Design review of a minibinder against a Pseudoxanthomonas DUF4156 domain-containing protein

The target was a DUF4156 domain-containing protein from Pseudoxanthomonas.

Target sequence: MKSISFFAWLLLLATGCSTSGVAIPLGAKTYPPTSADSVVILAEPPTRPFADVALVDGTAATDDYFTQERTQAAALKAMKEKAAQLGAHAIIITDKGSRPYGGPLWEKLQISGKAIRYTDDSE

Starting binder sequence: GSRIVNIGMVYLYNLKEGDFKGDPKKLRAARREARRFKRLLREYGDELSEDDYEEAVFYKRRIEELLQ

The two are predicted to dock like this:
């Protein structure tokens, strides 16, 4: 066993801020998990009937001007992982952080959405 | 955030994450979405803040580049 040095402790703090996802379930029903890769990102509610599964947030930080798209993708991926654990088929994006992508060198990006599960019998 | 900006972000993300070039159905759908986004920006772009407009135009250009 070793003691964590002051430098190692500082590095742990710096690396803990990059990407996270949070899901808040919206009801008592539980669903079998889906896979994160199968969760579809939607800009608008679909026309198929669906049930609300959870509110989901994704955050990502520490990005430069030219990698804003990667920061967005990381936040969305984190949202998909959390939504899939709760059995969602899709996430409807409801909000994005207000800072322009062309502002300061980097910002903390927050994306919000609603995870849903289709209720029609197409499966 | 503005709804138009969210649409642009989502369409660009789905285009970059999808393997649409090997699937004609996905490519047609992506081109329909790109045309719809272009129309939305043309029709409602003046209602956006300057920052939101610049962001939406960036998404439009990136989508068009990927669909060339």
């Amino acid at each position: 066993m070793k003691s964590i040095s002051f430098f190692a402790w500082l590095l742990l703090l710096a690396t803990g801020c990059s990407t996270s996802g949070v899901a808040i379930p919206l009801g008592a029903k539980t669903y079998p998990p889906t896979s994160a890769d199968s969760v579809v990102i939607l800009a608008e509610p679909p026309t198929r009937p669906f049930a609300d599964v959870a509110l989901v947030d994704g955050t990502a930080a520490t990005d430069d001007y030219f990698t804003q798209e990667r920061t967005q993708a990381a936040a969305l991926k984190a949202m998909k992982e959390k939504a899939a654990q709760l059995g969602a088929h899709a996430i409807i994006i409801t909000d994005k952080g207000s800072r322009p992508y062309g502002g300061p060198l980097w910002e903390k990006l927050q994306i919000s959405g609603k995870a849903i599960r289709y209720t029609d019998d197409s499966e | 955030g503005s709804r138009i900006v969210n649409i642009g972000m989502v369409y660009l993300y789905n285009l970059k994450e999808g393997d649409f070039k090997g699937d004609p159905k996905k490519l047609r759908a992506a081109r329909r979405e790109a045309r719809r986004f272009k129309r939305l920006l043309r029709e409602y772009g003046d209602e956006l803040s300057e920052d939101d407009y610049e962001e939406a135009v960036f998404y439009k250009r990136r989508i068009e580049e990927l669909l060339q």

All structures and changes in binding described here were computed, not measured.

Round 1 made the replacements Gly1Ser + Asn6Leu in the starting binder, the first template. Gly1 had a backbone hydrogen bond to target Asp95, and Asn6 lay against target Ile93. Predicted binding went up, and this became the template. Ser1 kept that bond and added one to the backbone of target Lys96, while Leu6 covered the target strand from Ile93 to Lys96. Either the added bond or the broader nonpolar contact could have helped.

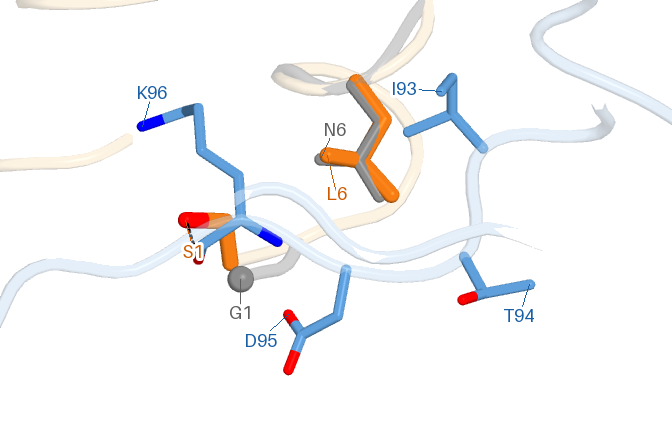
Gly1Ser + Asn6Leu beside target Ile93 to Lys96, with old side chains gray, new ones orange and target residues blue. Throughout, dashed lines are the polar contacts of just the one model drawn; a bond that most other predictions lack is treated as absent in the text.

Round 2 tried Val5Arg + Ile7Leu. Val5 grazed target Lys96, and Ile7 rested on target Ala43. Binding was predicted to be impaired relative to the template. Leu7 reached target Glu44 as well, and Arg5 bonded to the Lys96 backbone, but binder Ser1 lost its hydrogen bonds. That loss, and Arg5's positive charge beside the lysine, probably outweighed the gains.

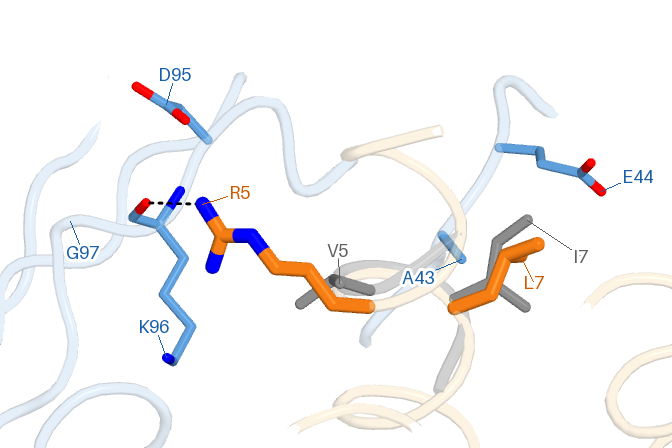
Val5Arg + Ile7Leu near target Ala43, Glu44 and Lys96.

Round 3, Leu6Ala + Ala29Glu, changed the leucine covering target Ile93 to Lys96 and an alanine with no steady target contact. The takeaway was that predicted binding deteriorated. Ala6 only brushed target Ile93 and Lys96, and Glu29 stayed clear of the target, so the lost leucine packing was the likelier cause.

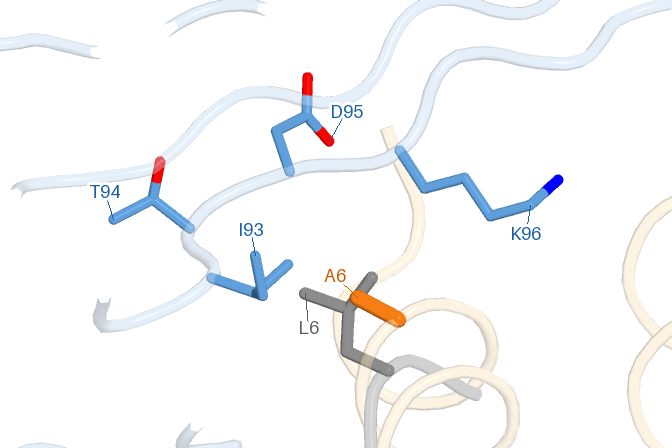
Leu6Ala beside target Ile93 to Lys96.

Round 4 combined Ser1Gln + Arg3Glu + Leu6Tyr + Lys16Glu. Ser1 and Leu6 held the target's Ile93 to Lys96 strand, Arg3 skimmed target Ala43 and Glu44, and Lys16 formed a salt bridge with target Glu69. Predicted binding was far down on the template. Tyr6 kept the packing and added hydrogen bonds to target Thr94 and Asp95, but Gln1 and Glu3 made no steady contact. Glu16 put a negative charge beside Glu69, plausibly turning attraction into repulsion.

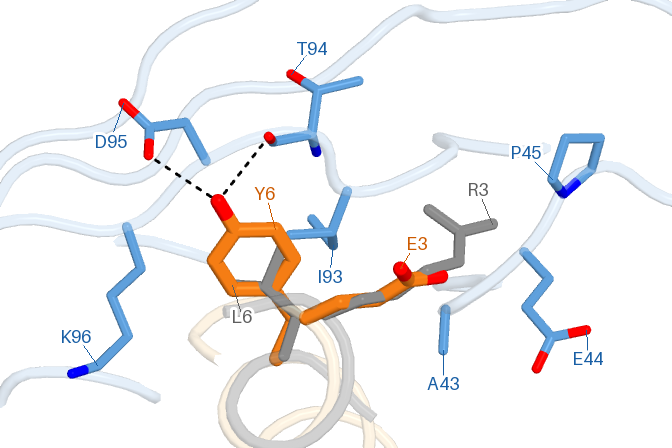
Leu6Tyr and Arg3Glu near target Ala43, Glu44 and Ile93 to Lys96.

Round 5 tested Arg3Glu + Met9Arg + Tyr11Phe + Arg62His. Arg3 and Tyr11 lay at the edge of target Glu44, Met9 nestled among target Gln72, Lys96 and Ile111, and Arg62 paired with target Glu69. Modelled binding was severely impaired. No reliable complex emerged, so new contacts could not be read. A charge in methionine's partly nonpolar site and removal of the Arg62 salt bridge were both suspects.

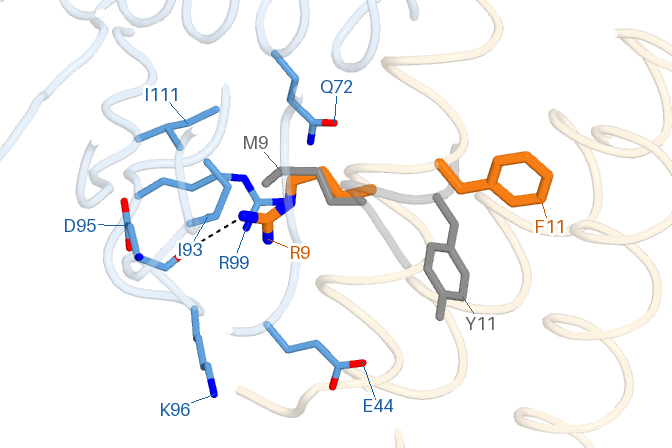
Met9Arg and Tyr11Phe near target Glu44, Gln72, Lys96 and Ile111.

Round 6 made Leu6Phe + Lys16Arg + Arg36Gln + Arg62Asn. Leu6 covered the target strand around Ile93, Lys16 and Arg62 formed salt bridges with target Glu69, and Arg36 formed one with target Glu44. Here predicted binding deteriorated sharply. Arg16 kept its bridge, but Gln36 and Asn62 lost touch with the target. Phe6 shifted from target Lys96 toward Ala43, and binder Ser1, Val10 and Asn14 each lost contact in part or in full. Both the missing charges and the bulkier ring may have contributed.

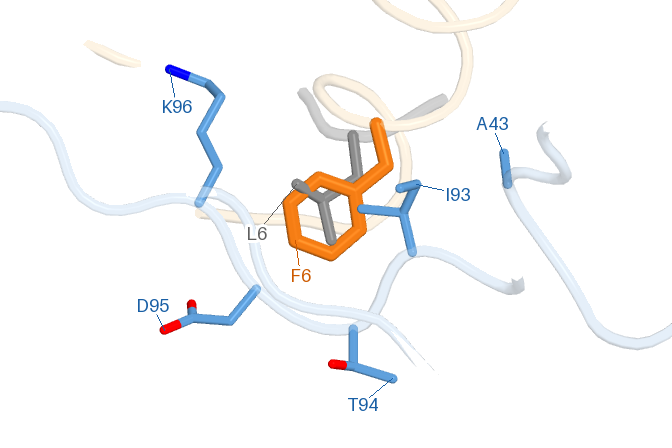
Leu6Phe beside target Ala43 and Ile93 to Lys96.

Round 7 tried Val5Phe + Met9Ile + Leu12Ala + Arg62Tyr. Val5 grazed target Lys96, Met9 touched target Gln72, Lys96 and Ile111, and Leu12 and Arg62 both met target Glu69. Predicted binding fell far below the template's. The binder's placement was too uncertain to assign contacts. Branched isoleucine may have fitted methionine's site poorly, and Glu69 stood to lose both packing and a charge partner.

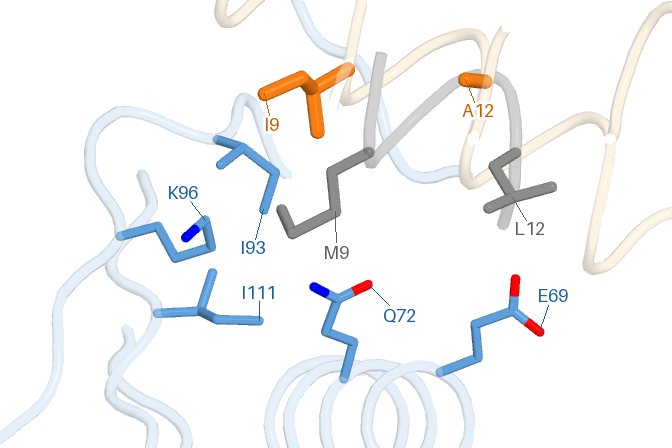
Met9Ile and Leu12Ala, laid onto the template's pose, near target Glu69, Gln72, Lys96 and Ile111.

Round 8 was Arg3Lys + Tyr13Phe. Arg3 lightly touched target Ala43 and Glu44, while Tyr13 sat against target Ile41, Ala73 and Leu76 and hydrogen-bonded to Lys80. Predicted binding was about preserved, and the template stayed. Phe13 kept the packing and also leaned on target Lys77 and Lys80. Lys3 bonded to the Ala43 backbone, and binder Glu17 paired with Lys77. The ring seemed to matter more than its hydroxyl, although the new contacts may have offset a loss.

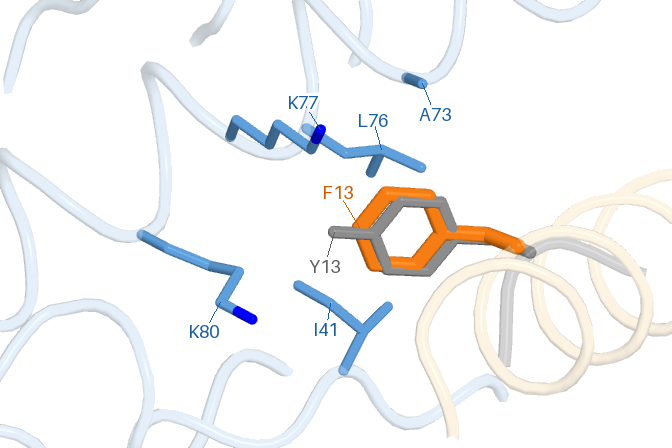
Tyr13Phe among target Ile41, Ala73, Leu76, Lys77 and Lys80.

Round 9, Arg3Leu + Leu6Asp, altered the light contact with target Ala43 and Glu44 and the packing along target Ile93 to Lys96. The result was a large deterioration in predicted binding. Leu3 remained peripheral, and Asp6 touched only Ile93. Although binder Ser1 gained a bond to target Asp95, a short, charged side chain was probably a poor cover for this strand.

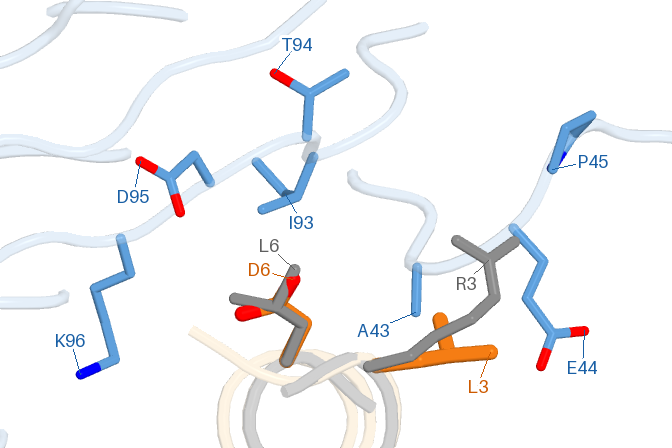
Arg3Leu + Leu6Asp near target Ala43, Glu44 and Ile93 to Lys96.

Round 10 combined Arg3Leu + Lys16Leu + Asp51Glu + Phe58Tyr. Arg3 skimmed target Ala43 and Glu44, Lys16 and Phe58 contacted target Glu69, and Asp51 had no steady partner. Computed binding was far down against the template. No trustworthy arrangement was found. Leucine could not have kept the Lys16 salt bridge, which offered one possible explanation.

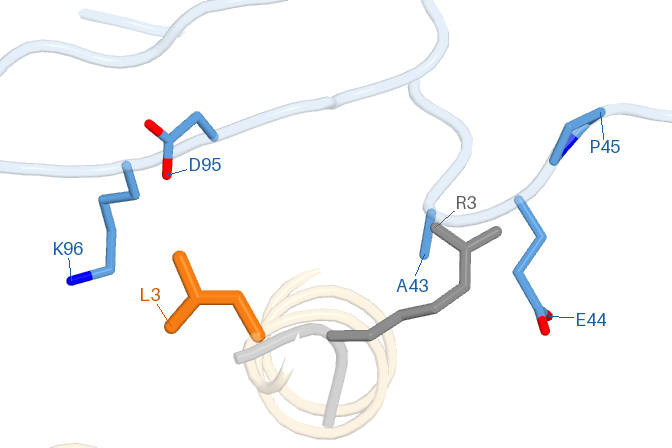
Arg3Leu, laid onto the template's pose, near target Ala43 and Glu44.

Round 11 made Arg3Val + Ile7Leu + Lys16Asn + Glu55Thr. Arg3 and Ile7 lay by target Ala43, while Lys16 and Glu55 formed salt bridges with target Glu69 and Lys96, respectively. Binding was predicted to be greatly impaired. Leu7 stayed on Ala43 and Asn16 hydrogen-bonded to Glu69, but Val3 and Thr55 had no lasting contact. Giving up the charge pairs was the likeliest cost.

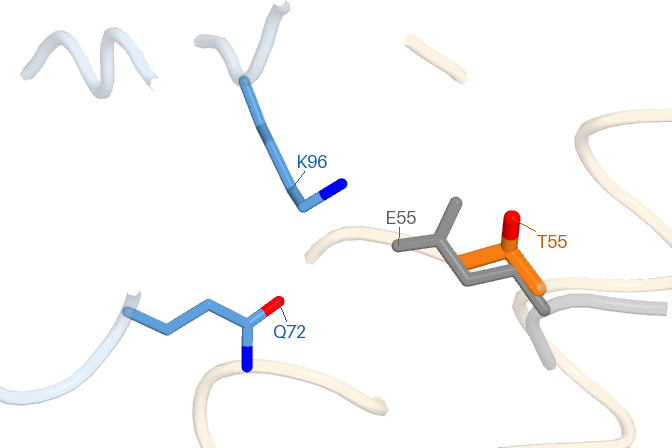
Glu55Thr near target Gln72 and Lys96.

Round 12 tested Arg3Leu + Leu6Arg, again at the positions skimming target Ala43 and Glu44 and covering Ile93 to Lys96. The takeaway was a steep decline in predicted binding. Leu3 stayed marginal, binder Ser1 gained a bond to target Asp95, and Arg6 lay along Ile93 to Asp95 without forming a salt bridge. Its charge may have suited the site poorly, but Arg3Leu, shared with rounds 9 and 10, could also have been responsible.

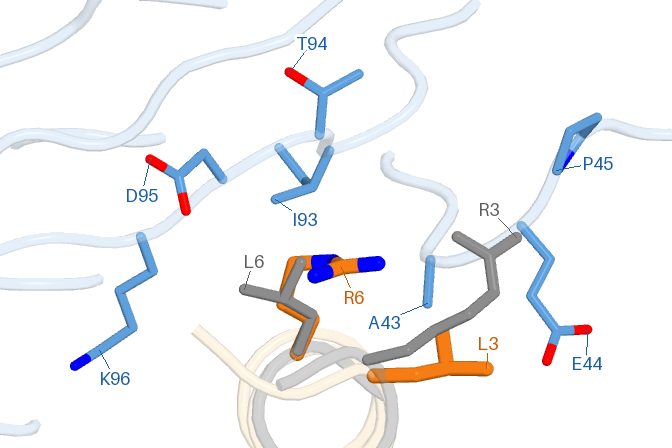
Arg3Leu + Leu6Arg near target Ala43, Glu44 and Ile93 to Lys96.

Round 13 tried Tyr11Leu + Gly22Arg + Asp51Glu + Phe58Val. Tyr11 grazed target Glu44, Phe58 rested on target Glu69, and the others had no steady target contact. Predicted binding was up, and this became the template, keeping Ser1 and Leu6. None of the new residues held a contact with the target, though binder Ile7 now reached Glu44. The contacts did not explain the gain.

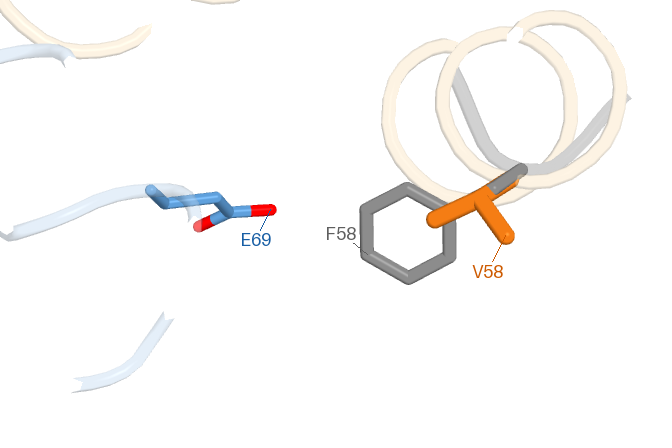
Phe58Val near target Glu69.

Round 14 made Val5Glu + Ile7Tyr + Met9Asn + Tyr13Trp. Val5 brushed target Lys96, Ile7 lay on target Ala43 and Glu44, Met9 met target Gln72, Lys96 and Ile111, and Tyr13 occupied the target's Ile41, Ala73 and Leu76 patch. Modelled binding was severely impaired relative to the new template. The complex could not be placed with confidence. Larger rings may have crowded the interface, while asparagine lacked methionine's nonpolar reach.

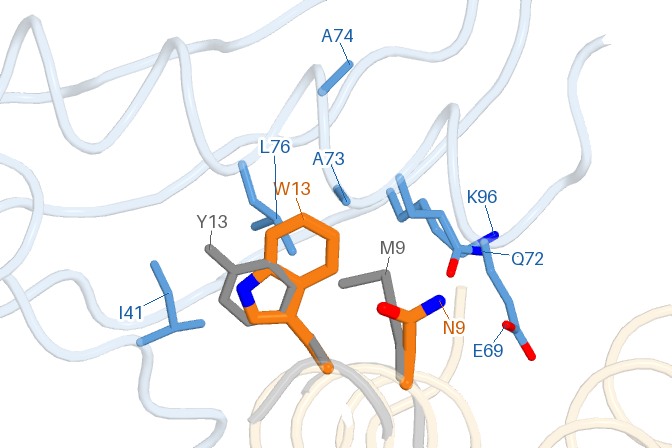
Tyr13Trp and Met9Asn, laid onto the template's pose, near target Ile41, Gln72, Ala73, Leu76 and Lys96.

Round 15 was Tyr13Ile + Tyr59Phe. Tyr13 covered target Ile41, Ala73 and Leu76 and bonded to Lys80, and Tyr59 hydrogen-bonded to target Gln72. Here predicted binding deteriorated greatly. Ile13 touched only Leu76, and Phe59 lay against Gln72 without the bond. Since phenylalanine had been tolerated at position 13, the missing ring was a likely cause, though the lost Tyr59 hydroxyl may have shared the blame.

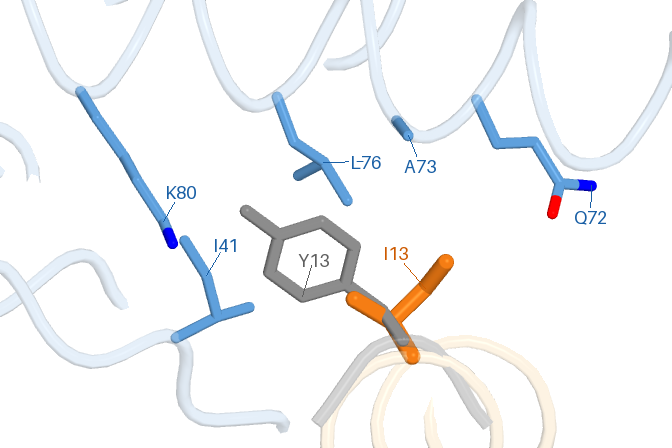
Tyr13Ile near target Ile41, Ala73, Leu76 and Lys80.

Round 16 tried Ser1Glu + Leu6Glu. Ser1 bonded to target Asp95 and Lys96, and Leu6 in this template covered target Ile93 to Asp95. Predicted binding dropped far below the template's. Glu1 had no steady contact, and Glu6 touched only Ile93 while bringing its charge close to Asp95. Lost bonds, reduced packing and repulsion probably acted together.

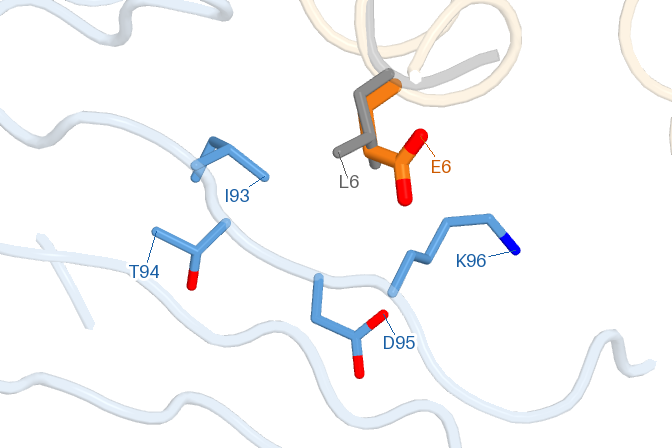
Leu6Glu beside target Ile93 to Lys96.

Round 17 tested Val10Pro + Glu55Asp. Val10 sat among target Ile41, Leu42, Ala43 and Ile93, and Glu55 paired with target Lys96. Binding was predicted to be heavily impaired. Asp55 kept the salt bridge and added a hydrogen bond to target Gln68. Pro10 held only Ile41 and Ala43, and binder Leu6 and Ile7 also lost packing, suggesting that proline distorted the first helix.

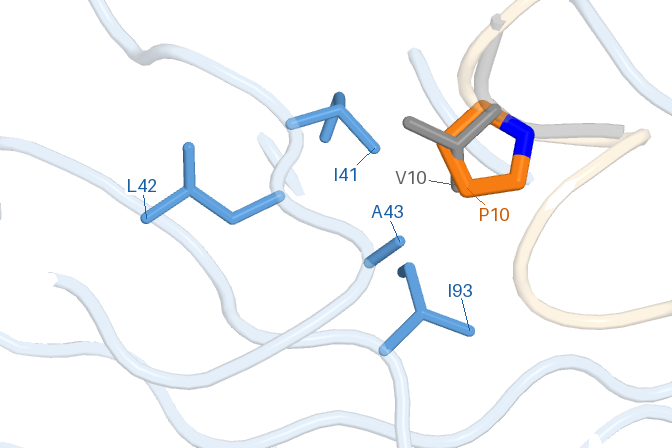
Val10Pro among target Ile41, Leu42, Ala43 and Ile93.

The best design was the round 13 template, carrying Gly1Ser + Asn6Leu + Tyr11Leu + Gly22Arg + Asp51Glu + Phe58Val. It was predicted to bind far better than the starting binder, with a confidently modelled interface.

Final binder sequence: SSRIVLIGMVLLYNLKEGDFKRDPKKLRAARREARRFKRLLREYGDELSEEDYEEAVVYKRRIEELLQ

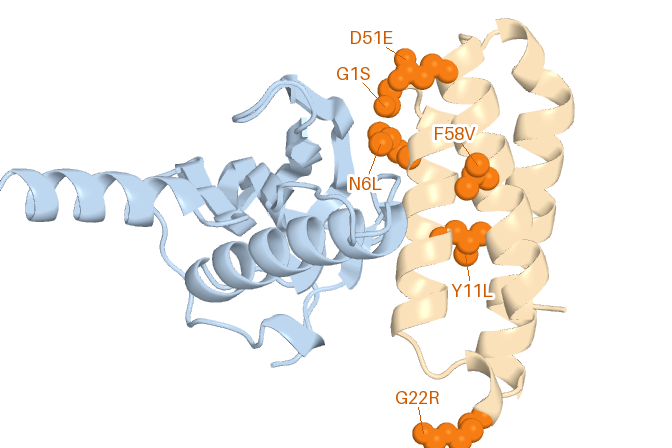
The whole final complex, with the target pale blue, the binder pale orange and side chains that differ from the start as orange spheres.

The predictions favored an intact first helix in the binder, laying mostly nonpolar side chains across the target. They preferred leucine at position 6 on target Ile93 to Asp95, Ile7 on target Ala43 and Glu44, flexible Met9 toward target Ile111, and compact Val10 between target Ile41 and Ile93. Position 13 suited tyrosine or phenylalanine over target Ile41, Ala73 and Leu76.

Around that core, the favored design matched the target's charges: binder Lys16 and Arg62 with Glu69, binder Arg36 and, less consistently, Arg3 with Glu44, and binder Glu55 with Lys96. Binder Ser1, Asn14 and Tyr59 supplied hydrogen bonds to the target's Asp95 and Lys96, Ile41, and Gln72, respectively. Large rings at binder positions 11 and 58 appeared dispensable.

Because replacements always came in groups, these preferences remained inferences. On that footing, the predictions argued against tiny or charged residues at binder position 6, proline in the first helix, losing the ring at position 13, removing salt bridges, and placing like charges beside target Glu69, Asp95 or Lys96.